# Substitutions in an antibody Fv against a FeoA domain protein

The target is a FeoA domain protein from the Terrabacteria group: MPLSMVSEGSEVEVARITGKTETRKHLENLGFVQGAKVKVLSEVNGDLIVVVKGVRVAIGKDMANKIMI

The starting Fv, with its heavy chain (HC) and light chain (LC) each numbered sequentially: VH: QVQLLESGGKLVKPGGSLRLSCAASGFTLSKDPMIWIRQAPGKGLEWISYINSDGNKLIYADSLMGRFTISRDNAKNSLYLQMNSLRTEDTAVYYCARDAYRPFSPGIYILTIEHWGQGTLVTVSS VL: DIVMTQSPLSLPVTPGEPASISCRSSQSLSSDYRGSSLEWYLQKPGQSPQLLIYLASKRLSGVPDRFSGSGSGTDFTLKISRVEAEDAGVYYCMQSRDFISTFGGGTKVEIK

The predicted pose of the binder on its target:
């Protein structure tokens, strides 16, 4: 399922990244790689605040939809 | 220019209640998470409460023991902290702060506590 | 909670000399190609804190380049290459890895 569907307070593991090659490489460079742990801190309508690779980031719904759990 | 201004700090007796306000200007409050941070006289900084942009996610430091309530009124561009059952150890300058979005990459932002108000002093003493 | 430990507690400095402030976290703040979830603040006398450094090493716009942050994992350092009188105040590190951020105890930099 996409990361945008994950509930607040959950820790999940990235399965894969979808979308165009440039988008996929971009997300992988940010730390969204297969096996990476992602902690969802807050969620509003699919926009997420998460911790990945020790960085707290906000990710928009469209970008979170490309990160498969 | 971004400004945050706290108000409502005063002397109260232990067991009392007090409501702090934080008025925001130079930005739209409804788009940003907001935080209360306090500093006891001569002491360090303590994060105490958070509210997300919609107001439906509220977080508190365990040290508050459920005695405080954060809220926001986005129509008035204002943040509030209701403090109940006040104790002498709650004596501090109370700051409101903006957890500001900083662009990092396409569709990705990092959050930093960049903008702080000037603080309002709460003294809890008999 | 992640405990942040700063040293020294007080740092008297002669103007023009370098200063170095240490911050240690009880848990890794992770270091990767994006940096670590560690911020540095300065609180000048009578003022609210101001952000200097984020992601352990990135200077906020308008912060002089004499300030630099470094470190990874659990050990972090703020350096001031040449201290000026306006640099006096209390420096705090803060972790932003967890939702509940925690601050170090502070380092008071005094100009002598």
């Amino acid at each position: 399922m996409p990361l945008s569907m994950v509930s607040e307070g959950s820790e999940v593991e990235v399965a894969r990244i979808t979308g165009k090659t440039e988008t996929r490489k971009h997300l992988e460079n940010l730390g969204f790689v297969q096996g990476a742990k992602v902690k969802v801190l807050s969620e509003v309508n699919g926009d997420l605040i998460v911790v990945v690779k020790g960085v707290r980031v906000a990710i928009g719904k469209d970008m979170a939809n490309k990160i498969m759990i | 220019q971004v400004q945050l201004l706290e108000s409502g700090g005063k002397l109260v007796k232990p067991g009392g209640s007090l409501r702090l306000s934080c008025a925001a200007s130079g930005f739209t409050l409804s788009k940003d998470p907001m935080i209360w941070i306090r500093q006891a006289p001569g002491k360090g900084l303590e994060w105490i409460s958070y509210i997300n942009s919609d107001g439906n996610k509220l977080i508190y430091a365990d040290s508050l023991m459920g005695r405080f309530t954060i809220s926001r009124d986005n129509a008035k561009n204002s943040l509030y902290l209701q403090m109940n059952s006040l104790r002498t150890e709650d004596t501090a300058v109370y700051y409101c702060a903006r957890d500001a979005y900083r662009p990092f990459s396409p569709g990705i932002y990092i959050l930093t506590i960049e903008h702080w108000g000037q603080g309002t002093l709460v003294t809890v003493s008999s | 909670d992640i405990v942040m430990t700063q040293s020294p507690l007080s740092l008297p400095v002669t103007p023009g000399e370098p200063a170095s402030i240490s911050c240690r976290s009880s848990q890794s703040l992770s270091s990767d190609y994006r940096g670590s979830s560690l911020e540095w603040y300065l609180q000048k006398p009578g003022q609210s804190p101001q952000l200097l450094i984020y992601l352990a090493s990135k200077r906020l716009s308008g912060v002089p380049d004499r300030f630099s942050g470094s470190g990874s994992g659990t050990d972090f350092t703020l350096k001031i290459s040449r201290v000026e009188a306006e640099d006096a105040g209390v420096y705090y590190c803060m972790q932003s890895r967890d939702f509940i951020s925690t601050f170090g105890g502070g380092t008071k930099v005094e100009i002598k």

All structures and binding outcomes here are computed predictions, not measurements.

1. What is the net effect on binding when the starting sequence takes HC D54K? A predicted gain. In CDR-H2, the aspartate only grazes target V44. Lysine forms salt bridges with target E8 and E43 and hydrogen-bonds to the E43 backbone, so a positive charge seems to suit this acidic patch. The variant becomes the parent sequence.

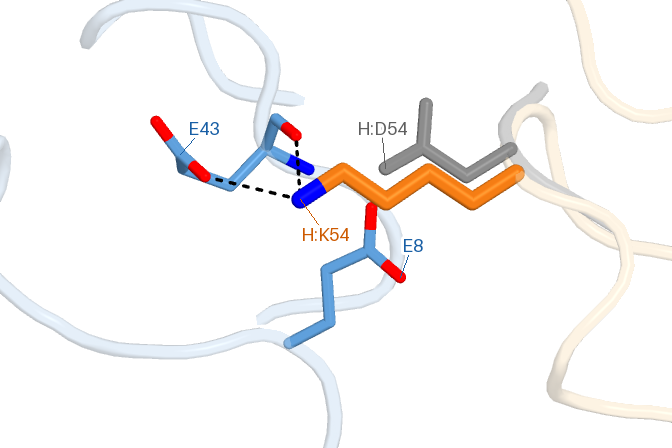
HC D54K near target E8 and E43, with the old side chain gray, the new one orange and target residues blue. The close-ups each come from a single predicted structure, whose polar contacts are dashed; some don't hold up in repeat predictions, and the text doesn't count them.

2. Does binding rise after HC L111D? No, it is predicted to fall sharply. This CDR-H3 leucine rests against target I49, R56 and A58 and shares a backbone hydrogen bond with R56. With aspartate, no reliable pose emerges, suggesting that the site needs nonpolar bulk despite the nearby arginine.

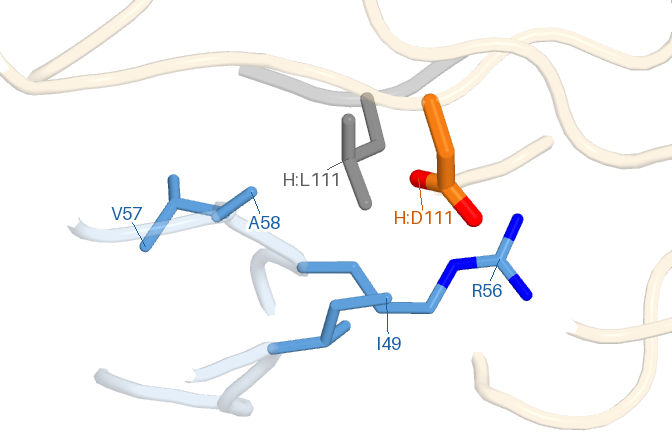
HC L111D with target I49, R56, V57 and A58.

3. Do HC I108E, HC I110F, HC I113V and LC S37D together strengthen binding? No, modelled binding gets much weaker, and the pose becomes uncertain. In the parent sequence, HC I108 contacts target L27, L30 and M63, HC I110 contacts V55, and the other two only skim the target. Placing a charge in a hydrophobic patch is a plausible cause, but no substitution is isolated.

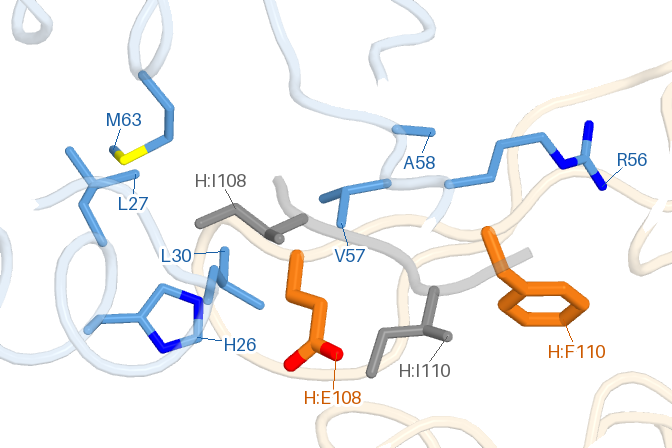
HC I108E and I110F with target residues including L27, L30 and M63.

4. What is the net effect of LC Y33D? A predicted loss. The CDR-L1 tyrosine lies against target N29, L30, G31, V33 and K53, whereas aspartate holds no lasting contact. The pose shifts, and CDR-H2 loses hydrogen bonds to target E8 and S42. The ring probably helps support this parent's pose.

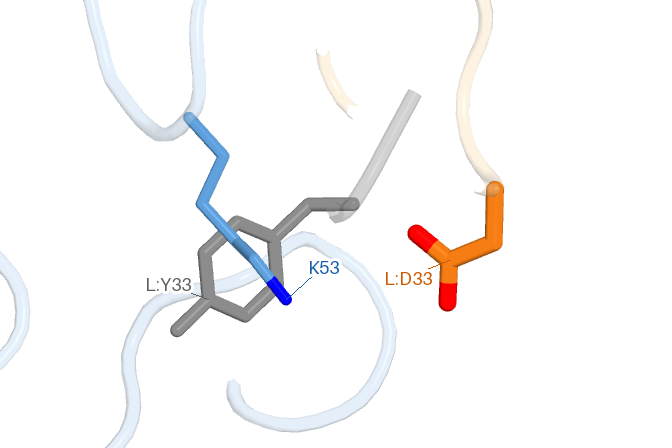
LC Y33D near target K53.

5. Does binding rise after HC I108T? No, predicted binding drops steeply, leaving no dependable pose. Threonine is smaller and more polar, and this parent sequence may rely on isoleucine's reach to target L27, L30 and M63.

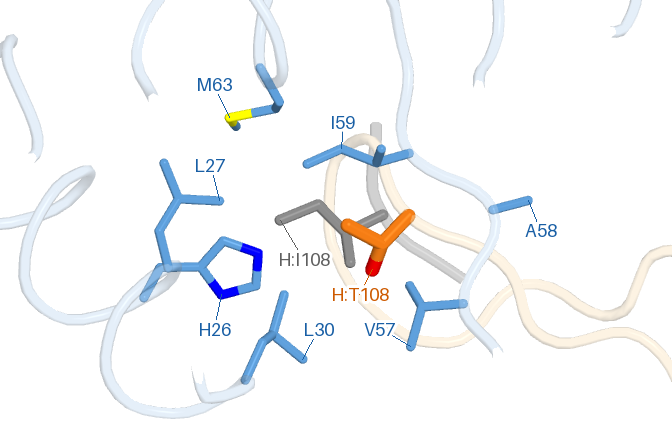
HC I108T with target residues including H26, L27, L30 and M63.

6. Does LC R34G strengthen binding? No, it is predicted to weaken it greatly. The CDR-L1 arginine hydrogen-bonds to the backbone of target L30 and K53 and leans on K53 and V55. Glycine keeps none of this, and the backbone bond between HC L111 and target R56 also disappears.

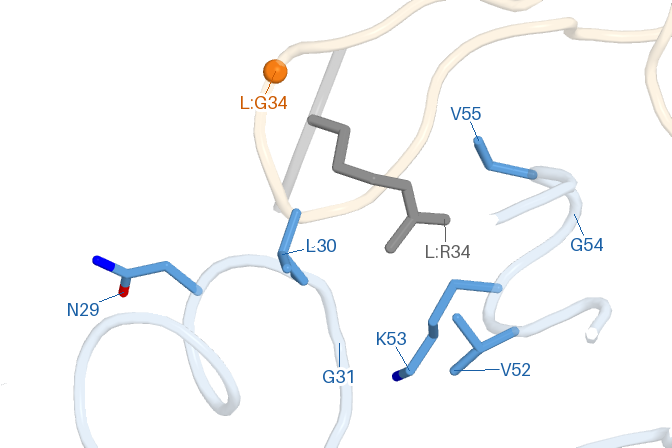
LC R34G with target residues including L30, K53 and V55.

7. What is the net effect of LC R34E? A large predicted loss, with no trustworthy pose. Glutamate has length but cannot donate hydrogen bonds to backbone carbonyls. Together with the glycine result, this suggests that the current pose depends on arginine's donor groups.

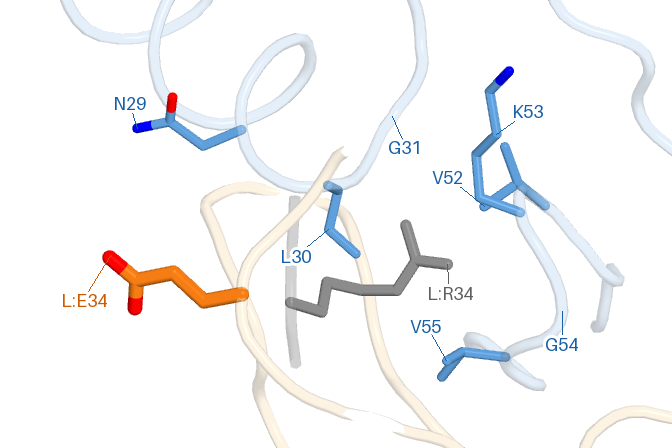
LC R34E laid onto the parent's pose, near target L30, K53 and V55.

8. Does binding rise after LC S96L? No, it falls a long way in the prediction. The CDR-L3 serine just brushes target G54. Leucine reaches target R56, but HC L111 loses its backbone bond to that residue, and CDR-H3 contacts with target H26 and M63 go too. The added bulk may dislodge CDR-H3.

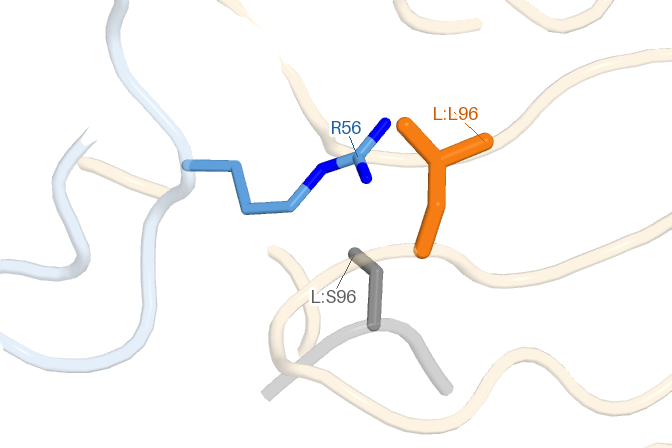
LC S96L beside target R56.

9. Do HC S53G, HC S105G, LC L29K and LC Y33D together strengthen binding? Yes, predicted binding is much stronger, and all four enter the parent sequence. HC position 53 gives up its hydrogen bond to target S42, HC position 105 loosens against H26, and LC position 33 loses the tyrosine's packing. LC position 29 has no stable contact either way. The pose shifts: HC N52 now bonds to target S42, HC K54 meets V44, and the HC F104 backbone bonds to H26. The glycines may let the loops resettle, but no single substitution can take credit, and LC Y33D alone was unfavorable.

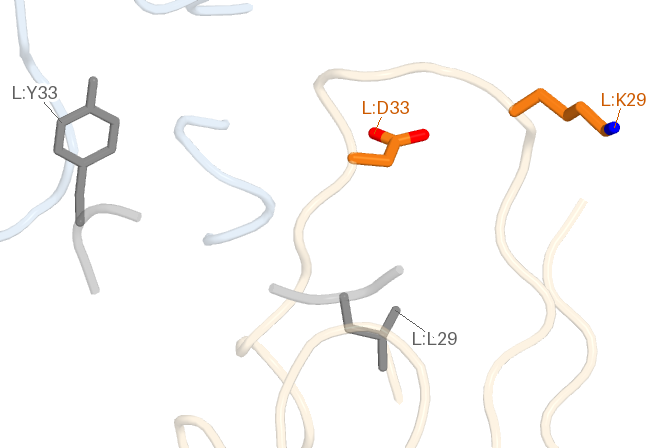
LC Y33D and L29K, with no target residue close enough to be drawn.

10. What is the net effect of HC K54H, HC F104V, HC I110L and LC F99L? Essentially none is predicted, so the parent sequence stays. HC H54 still meets target V44, HC V104 keeps L30 and the backbone bond to H26, and LC L99 keeps L41. HC L110 settles against V55, which isoleucine only grazed. These sites seem tolerant, though gains and losses could cancel.

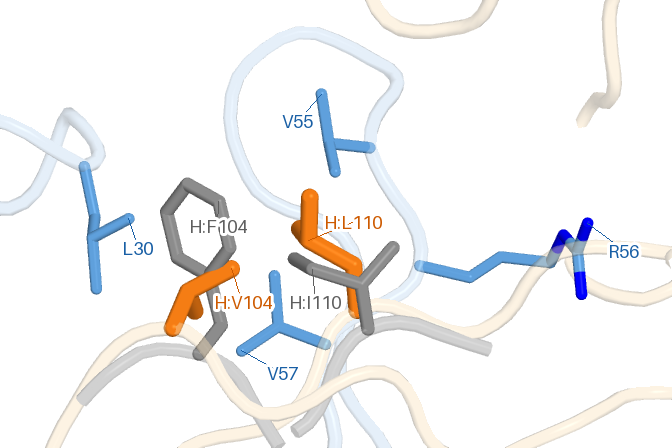
HC I110L and F104V with target L30, V55, R56 and V57.

11. Does binding rise after LC F99D? No, the prediction is a steep fall. The CDR-L3 residue trades packing against target L41 for a salt bridge with R56, and neighboring LC D98 loses L41 too. Covering that leucine appears to matter more than the new charge pair.

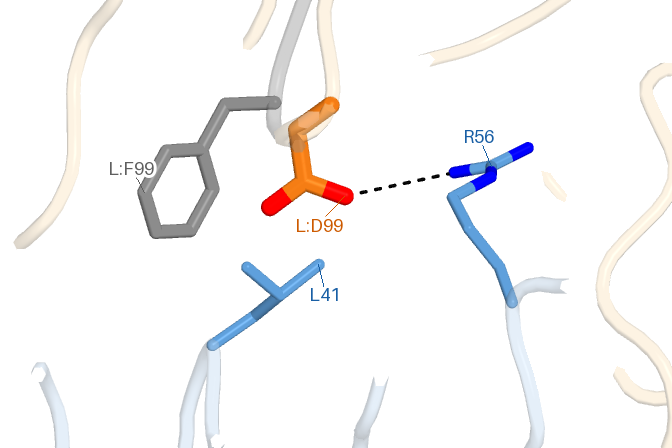
LC F99D with target L41 and R56.

12. Does HC I108T strengthen binding in the current parent sequence? Yes, it strengthens modelled binding and is carried forward. Isoleucine contacts target L27, L30, V57, I59 and M63. Threonine retains L30 and I59 and both touches and hydrogen-bonds to H26, while HC Y101 gains target I49. The same substitution was strongly unfavorable in trial 5, so the shifted pose may be what lets the hydroxyl pay off.

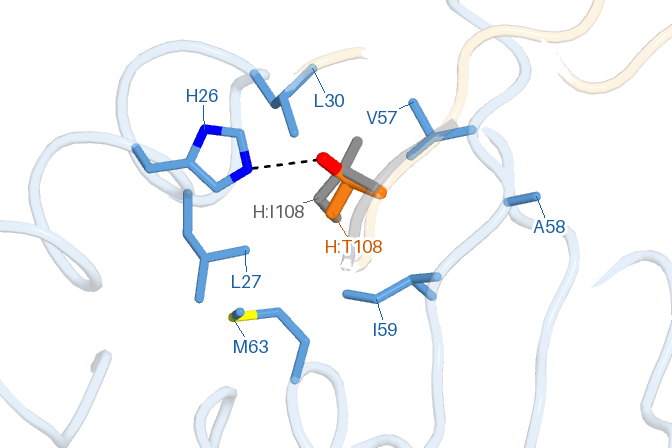
HC I108T with target residues including H26, L30 and I59.

13. What is the net effect of LC S101E? A predicted loss. The CDR-L3 serine has no regular partner, while glutamate forms a salt bridge with target R56. However, HC L111 loses its backbone bond to R56 and LC S37 its bond to target G54, which probably outweighs the gain.

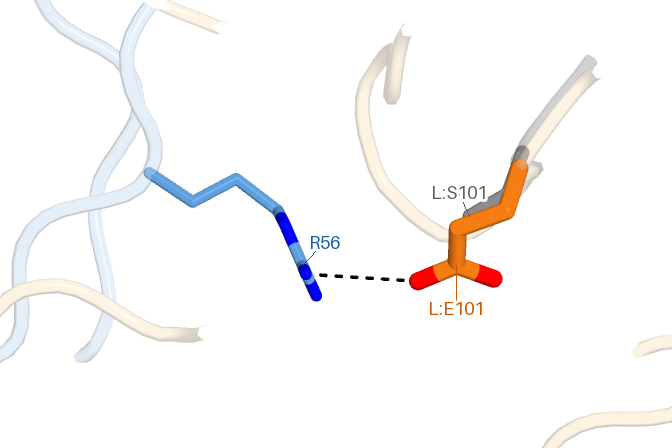
LC S101E beside target R56.

14. Does binding rise after HC Y109R, HC I113F, LC R34Y and LC F99I? No, it is predicted to fall. HC R109 keeps the tyrosine's packing and backbone bond with target A58 and adds a salt bridge to D47. HC F113 newly reaches R56, LC I99 keeps L41, and LC position 34 loses only a faint touch on G54. Elsewhere, HC K54 loses target V44 and LC D98 loses L41. The contacts do not single out a cause.

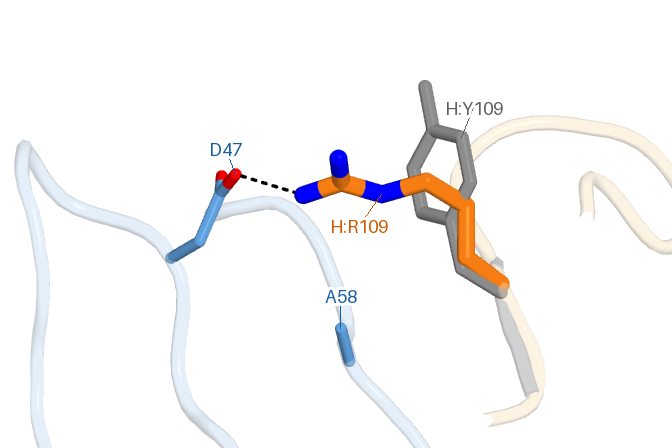
HC Y109R with target D47 and A58.

15. Does HC G53N strengthen binding? No, computed binding gets weaker. Asparagine bonds to target S42, where glycine has no steady contact, but HC Y101 loses target I49 and LC S37 loses its bond to G54. Reaching S42 may pull the binder from a better fit.

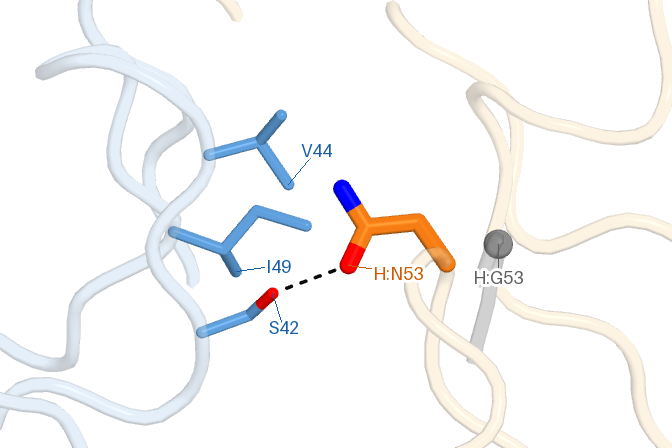
HC G53N with target S42, V44 and I49.

16. What is the net effect of HC T108Y? A large predicted loss. Tyrosine still contacts target H26, L30 and I59 but lacks threonine's hydrogen bond to H26. Its ring may also be too bulky for this site.

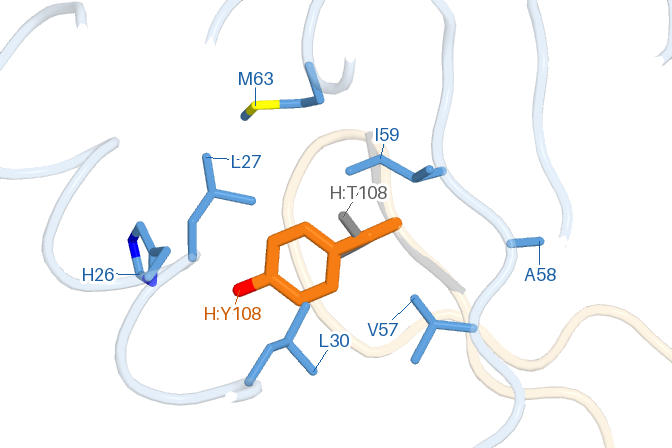
HC T108Y with target residues including H26, L30 and I59.

The best design overall comes from trial 12 and carries HC S53G, D54K, S105G and I108T with LC L29K and Y33D. It is predicted to bind far better than the start, with a confidently modelled interface: VH: QVQLLESGGKLVKPGGSLRLSCAASGFTLSKDPMIWIRQAPGKGLEWISYINGKGNKLIYADSLMGRFTISRDNAKNSLYLQMNSLRTEDTAVYYCARDAYRPFGPGTYILTIEHWGQGTLVTVSS VL: DIVMTQSPLSLPVTPGEPASISCRSSQSKSSDDRGSSLEWYLQKPGQSPQLLIYLASKRLSGVPDRFSGSGSGTDFTLKISRVEAEDAGVYYCMQSRDFISTFGGGTKVEIK

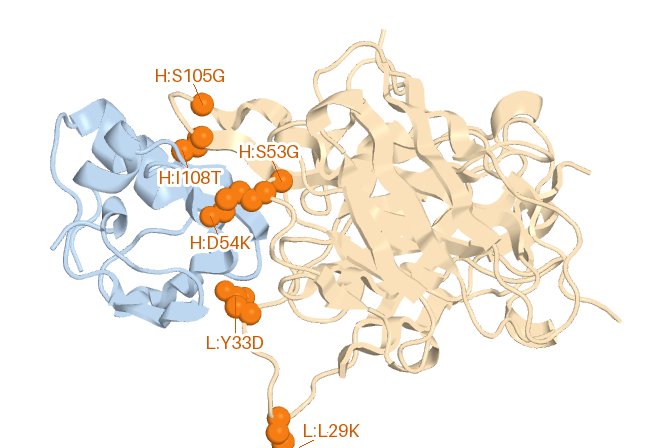
The final complex, with the target pale blue, the binder pale orange and side chains that differ from the start as orange spheres.

The predictions favor a CDR-H3 that pairs with the target's backbone, through HC G107, Y109 and L111 at target G60, A58 and R56. They favor nonpolar side chains at HC 111 against target I49 and at LC 99 against L41, with HC F104 covering L30 and HC I110 covering V55. HC 108 wants a compact residue: isoleucine in the earlier pose, and threonine bonded to target H26 in the final one. Lysine at HC 54 suits the acidic patch around target E8, while HC D99 and LC D98 pair with target R56 and K39.

The predictions disfavor a charge at HC 111 or LC 99, a large ring at HC 108, and new contacts to target R56 that cost its backbone bond with HC L111. Removing the LC R34 side chain or reversing its charge is also costly while it grips the target's backbone. Such preferences depend on the pose, so a rejected substitution deserves another look once the pose has moved.